The target was a BrnT family toxin from Betaproteobacteria.

Target sequence: MSSLFDFGWDEHKARTNLSKHGVSFQLATSVFRDSLSMTIFDDKHSEHETRWVTLGRAENGQLLVVVHTTEEISATELHIRIISARRADRDEARNYEEVPR

Starting nanobody, numbered sequentially along the chain: EVQLAESGGGLVEPGGSLRLSCAASGRTLSIYPMGWGRQAPGKQRELVATINNGGSIYYVDSVKGRFTISRDNAKNTVYLQMNSLKPEDTAVYYCNALSLTSELRIEESWGQGTQVTVSS

All structures and binding effects described here came from computation, not from measurement.

The first design combined two substitutions in the nanobody's CDR3, Leu98 to Ile and Leu104 to Gly. Leu98 had rested against the target's Met38 and Asn95, while Leu104 had contacted target His45 and Val67 and formed a backbone hydrogen bond with Arg86. In this variant, predicted recognition of the target was poorer. No reliable pose emerged. Glycine removes a hydrophobic side chain and loosens the backbone, but either substitution could have been responsible.

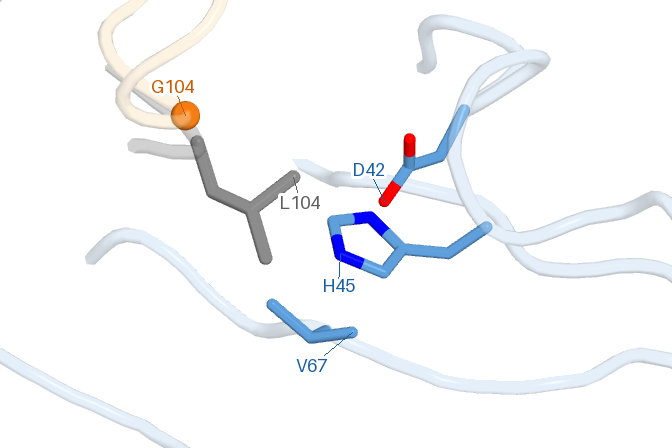
Leu104 to Gly near Asp42, His45 and Val67, with the old side chain gray, the new one orange and target residues blue. Each close-up shows one of several predicted models, with close polar atoms joined by dashes; the text counts only contacts that most of the models share.

Pro33 to Gln, in CDR1, was paired with Glu108 to Lys, in CDR3. Pro33 had touched target Ile40, and Glu108 had lain against target Asn95, near the like charge of Glu98. On this prediction, the pair would make binding weaker. The complex was too uncertain to show whether lysine offered any electrostatic benefit.

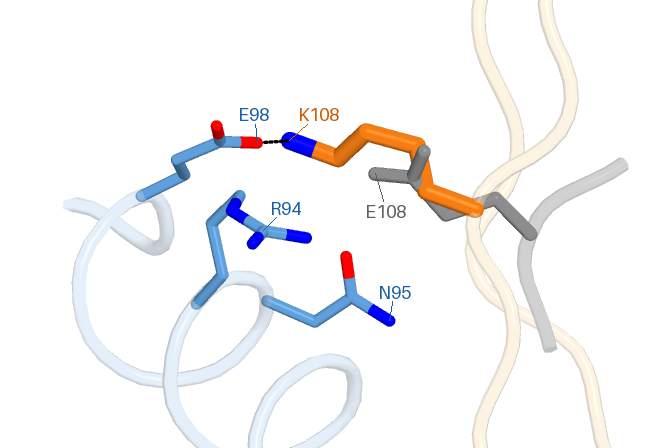
Glu108 to Lys beside target Arg94, Asn95 and Glu98.

Leu29 to Ser changed a CDR1 residue with no consistent target contact. Binding was evaluated computationally for this substitution, which hurt it. The variant had no dependable pose, and the contacts did not explain the loss.

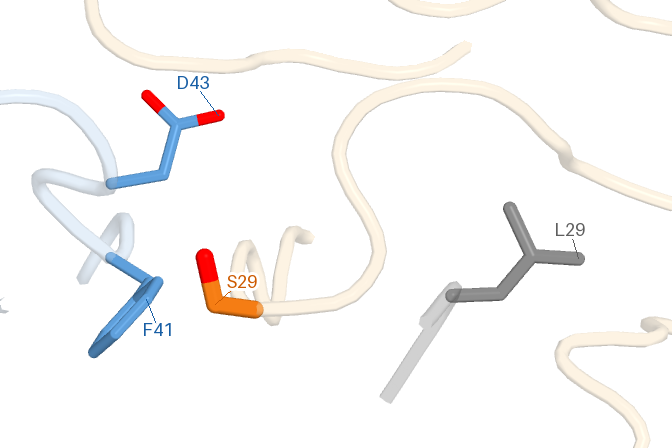
Leu29 to Ser, overlaid on the earlier pose, near target Phe41 and Asp43.

Asn53 to Leu, in CDR2, came with Leu100 to Trp, in CDR3. Asn53 had hydrogen-bonded to the backbone of target Thr39, and Leu100 had nestled among target Ile40, Asp42 and Val53. Modelled recognition was poorer, and the nanobody could not be placed with confidence. Leucine's side chain cannot hydrogen-bond, and tryptophan may have been too bulky, but the two effects were not separable.

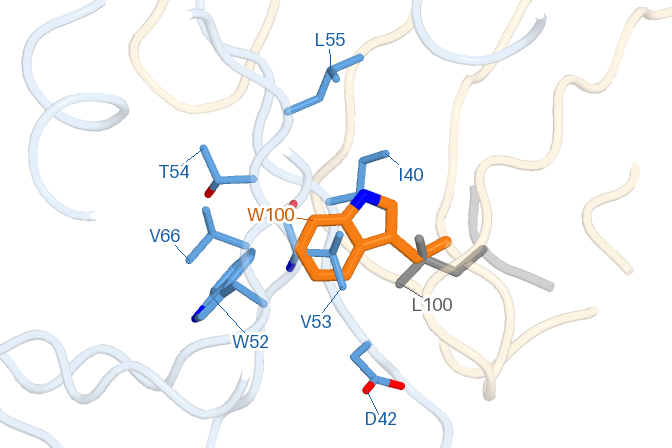
Leu100 to Trp, overlaid on the earlier pose, among target Ile40, Asp42, Val53 and Leu55.

The next design carried Asn52 to Asp, in CDR2, and Ile106 to Pro, in CDR3. Asn52 had hydrogen-bonded to the backbone of target Ser37. Ile106 had contacted target Ile40, Leu55 and Glu92, with a backbone hydrogen bond to the last. Together the substitutions were expected to weaken binding. No convincing pose was found. Aspartate lacks asparagine's side-chain donor and proline lacks a backbone NH, so either could have cost a hydrogen bond.

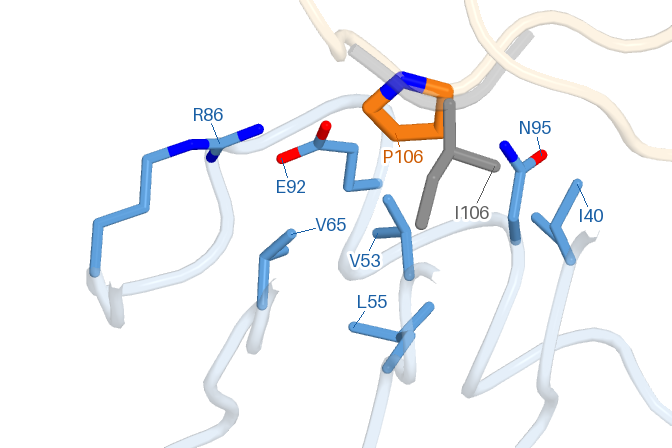
Ile106 to Pro, overlaid on the earlier pose, near target Ile40, Leu55 and Glu92.

Glu108 to Ser replaced the nanobody glutamate that lay against Asn95 and near Glu98 on a target helix. This substitution greatly helped computed binding and gave the best design so far. Ser108 only grazed Asn95, while the nanobody's Ile106 gained contact with target Val65. Relief of repulsion between the two glutamates was the likely benefit.

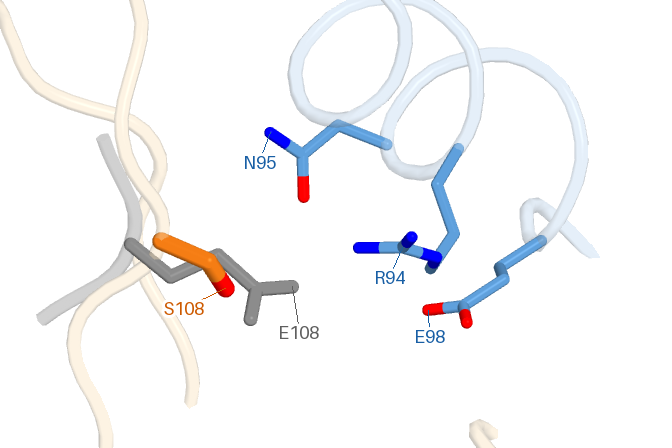
Glu108 to Ser beside target Arg94, Asn95 and Glu98.

With Ser108 retained, Leu98 to Ile was tried alone, at the position facing target Met38 and Asn95. Predicted recognition was much poorer. Ile98 barely reached target Met38, Ile40 and Asn95. Although the nanobody's Tyr58 gained contact with target Arg101, it lost its hydrogen bond to Ser35. The nanobody's Ile31 also lost a backbone hydrogen bond to target Phe41, and its Pro33 left target Ile40. Isoleucine branches closer to the backbone than leucine and may have fitted these surroundings poorly.

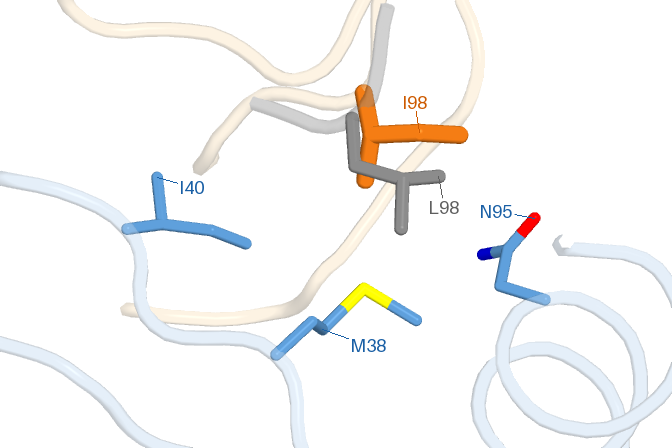
Leu98 to Ile near target Met38, Ile40 and Asn95.

Leu98 to Ile was then combined with Pro33 to Leu, altering both the contact with target Met38 and Asn95 and that with Ile40. On this prediction, the pair would make binding stronger, and both joined Ser108 in the best design so far. Each new side chain brushed target Val99, and Ile98 also brushed Asn95. The nanobody's Ser30 gained hydrogen bonds to the backbone of target Phe41 and Asp43, and its Tyr32 met target Met38. Meanwhile, its Ile31 left target Phe41 and framework Leu47 left target Glu98. Since Ile98 alone had fared badly, Leu33 made the difference in this pairing, perhaps by freeing CDR1 from proline's constraint.

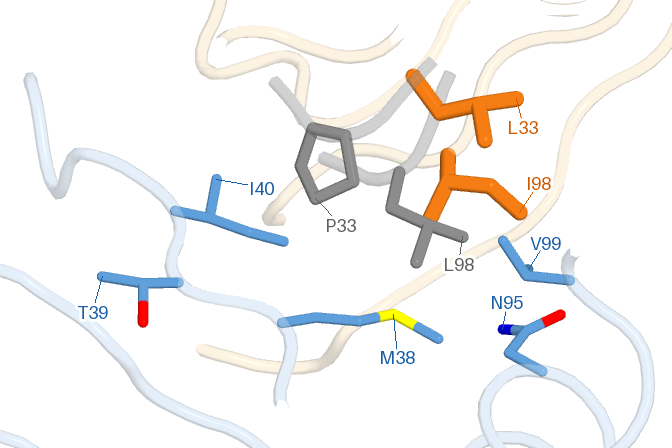
Leu98 to Ile and Pro33 to Leu near target Met38, Ile40, Asn95 and Val99.

Ser30 to Ile replaced the CDR1 residue now bonded to the backbone of target Phe41 and Asp43. The substitution severely hurt modelled binding. Ile30 leaned on target Asp42 instead, while the nanobody's Asn53 lost its bond to target Thr39 and its Ser102 left target Lys44. A small polar residue apparently suited this stretch of backbone better than a branched hydrocarbon.

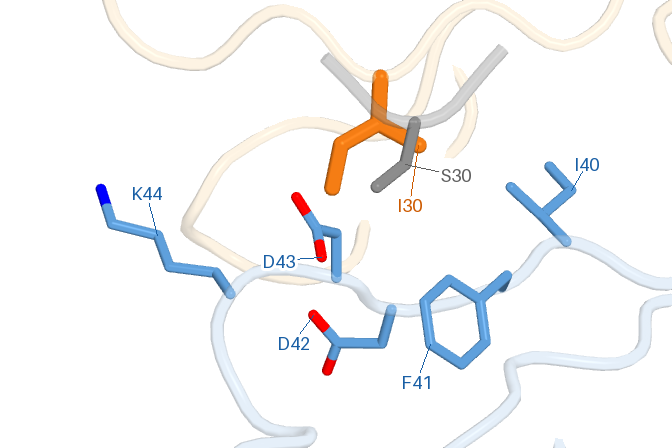
Ser30 to Ile beside target Phe41, Asp42 and Asp43.

Leu100 to Gly removed the side chain seated among target Ile40, Asp42 and Val53. In this variant, predicted recognition was far poorer. There was no reliable pose, probably because a hydrophobic anchor had gone.

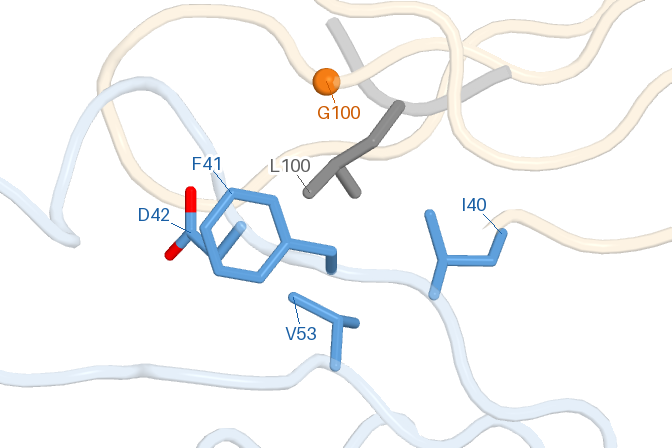
Leu100 to Gly near target Ile40, Asp42 and Val53.

Leu100 to Arg put a long, charged side chain into the same site. By the prediction, this would make binding much weaker. The pose was again uncertain. Any attraction to target Asp42 presumably could not repay the cost of placing a charge against Ile40 and Val53.

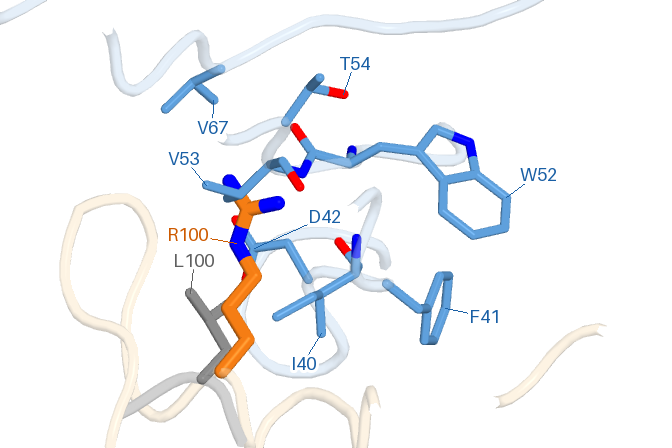
Leu100 to Arg, overlaid on the earlier pose, near target Ile40, Asp42 and Val53.

Ser102 to Trp enlarged a CDR3 residue that touched target Lys44. Evaluated computationally, it hurt binding badly. Trp102 still contacted Lys44, but the nanobody shifted and its Ser30 lost the bond to the backbone of target Asp43. The large ring may have fitted only by displacing the binder.

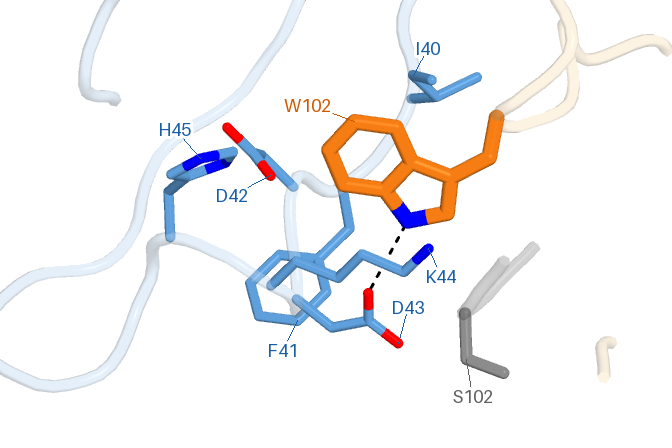
Ser102 to Trp near target Asp43, Lys44 and His45, with the old binder overlaid on the new pose.

Leu29 to Ser was revisited, with Leu29 now lightly touching target Asp43. Predicted recognition was better, and Ser29 was added to the best design so far. It lay against target Phe41 and hydrogen-bonded to Asp43, a natural partner for a hydroxyl. The same substitution had been unfavorable in the starting design, so its value probably depended on the rearranged CDR1 contacts.

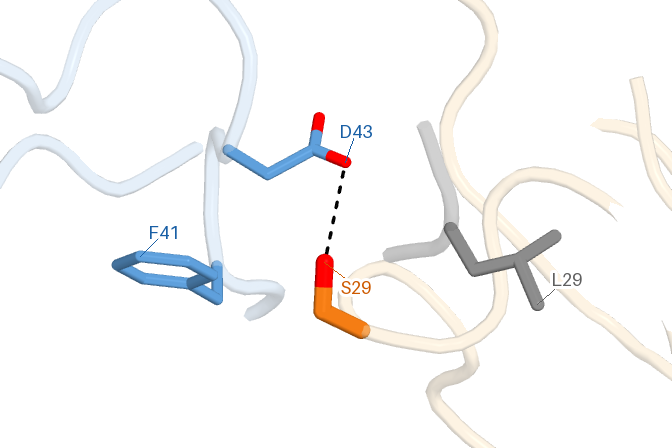
Leu29 to Ser beside target Phe41 and Asp43.

Arg105 to Asn changed the CDR3 residue that formed a salt bridge with target Asp89. Binding was expected to be far weaker. No trustworthy pose remained, consistent with a shorter, neutral side chain being unable to replace the ion pair.

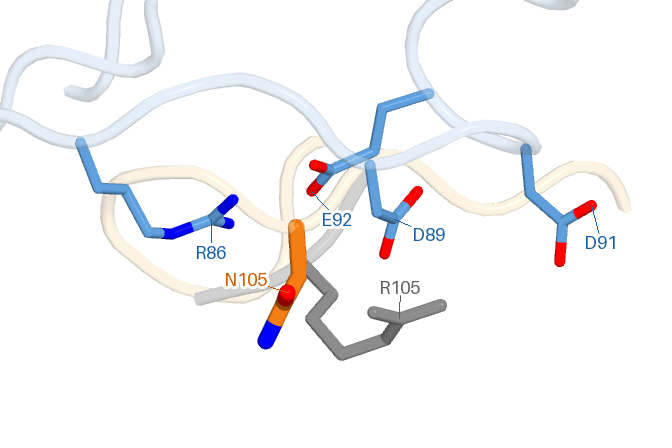
Arg105 to Asn, overlaid on the earlier pose, near target Arg86, Asp89 and Glu92.

Ile106 to Lys replaced a residue that contacted target Ile40, Leu55, Val65 and Glu92 and made backbone hydrogen bonds to Glu92 and Asn95. This greatly hurt computed binding. The complex could not be modelled confidently. Despite the nearby glutamate, the site seemed to need a nonpolar side chain.

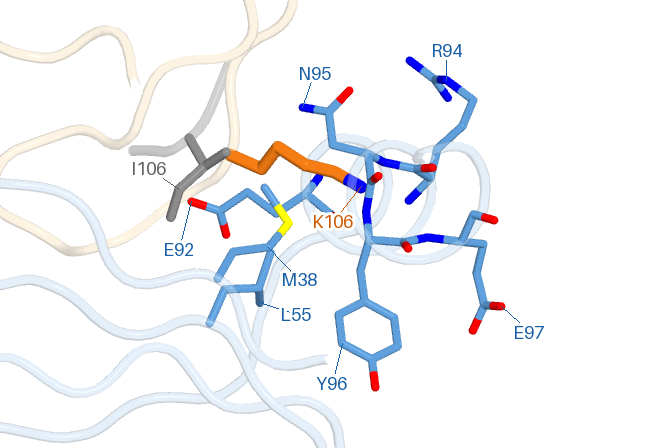
Ile106 to Lys, overlaid on the earlier pose, near target Leu55, Glu92 and Asn95.

Ser29 to Leu was combined with Leu100 to Ser. Ser29 had engaged target Phe41 and Asp43, and Leu100 had contacted target Ile40, Asp42 and Val53. Modelled recognition was much poorer. The pose shifted, Leu29 found no steady partner, and Ser100 made only a backbone hydrogen bond to target Lys44. The nanobody's Ile31 and Leu33 gained packing, but its Arg27 lost a salt bridge to target Asp43 and its Ser30 lost bonds to Phe41 and Asp43. Both substitutions may have contributed.

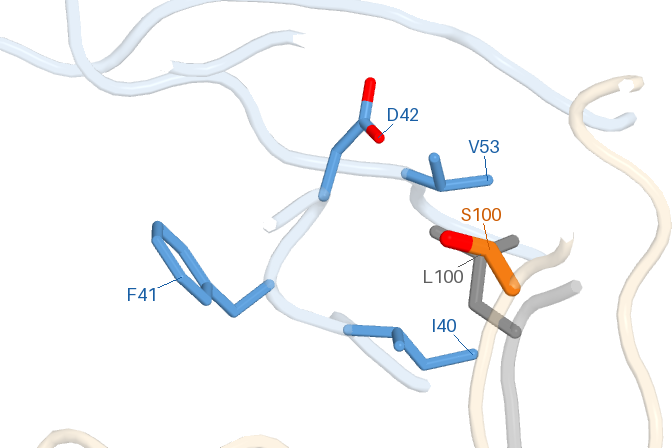
Leu100 to Ser near target Ile40, Asp42 and Val53.

Leu100 to Met offered target Ile40, Asp42 and Val53 a different nonpolar partner. On this prediction, it would make binding weaker. Met100 kept all three contacts, so these did not explain the decline. Leucine's compact, less flexible shape may simply have fitted better.

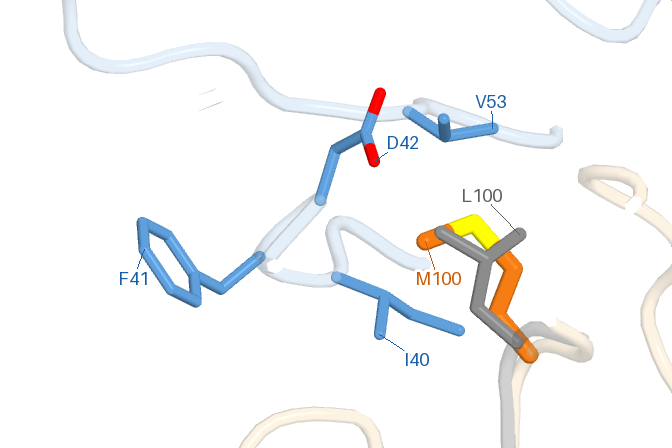
Leu100 to Met among target Ile40, Asp42 and Val53.

Ile98 to Gln altered a residue in light contact with target Met38, Asn95 and Val99. The substitution sharply hurt predicted binding. Gln98 hydrogen-bonded to Asn95 and the nanobody's Leu104 gained contact with target Val67, but its Ser29 left target Phe41 and its Ser30 lost bonds to Phe41 and Asp43. One new polar contact apparently did not compensate for disturbing CDR1.

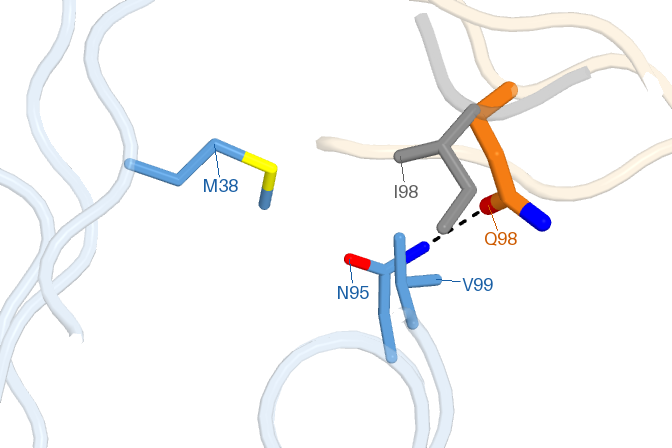
Ile98 to Gln near target Met38, Asn95 and Val99.

The best design overall carried Leu29 to Ser, Pro33 to Leu, Leu98 to Ile and Glu108 to Ser. It had a confidently modelled interface and was predicted to bind far better than the starting nanobody.

Final sequence: EVQLAESGGGLVEPGGSLRLSCAASGRTSSIYLMGWGRQAPGKQRELVATINNGGSIYYVDSVKGRFTISRDNAKNTVYLQMNSLKPEDTAVYYCNAISLTSELRIESSWGQGTQVTVSS

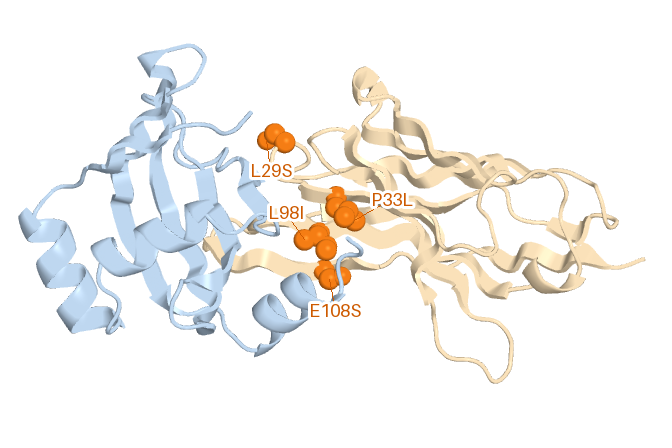
The final complex, with the target pale blue, the nanobody pale orange and the substituted side chains as orange spheres.

For this target, the predictions favored two aliphatic anchors in CDR3: Leu100 against target Ile40 and Val53, and Ile106 against target Ile40, Leu55 and Val65. Between them, Leu104 bonded to target Arg86 through the backbone, and Arg105 paired with target Asp89. In CDR1, serines at 29 and 30 suited target Phe41 and Asp43, supported by the Arg27 salt bridge, while CDR2's Asn53 held the backbone of target Thr39. Ile98 was favored only alongside Leu33, and Ser29 only after the other gains. Position 108 did best with a small, neutral side chain.

The predictions argued against an acid at nanobody position 108, positive charge at either anchor, glycine or even methionine at 100, and loss of the arginine at 105. They also disfavored isoleucine at 30, glutamine at 98 and tryptophan at 102, each of which cost CDR1 hydrogen bonds to the target.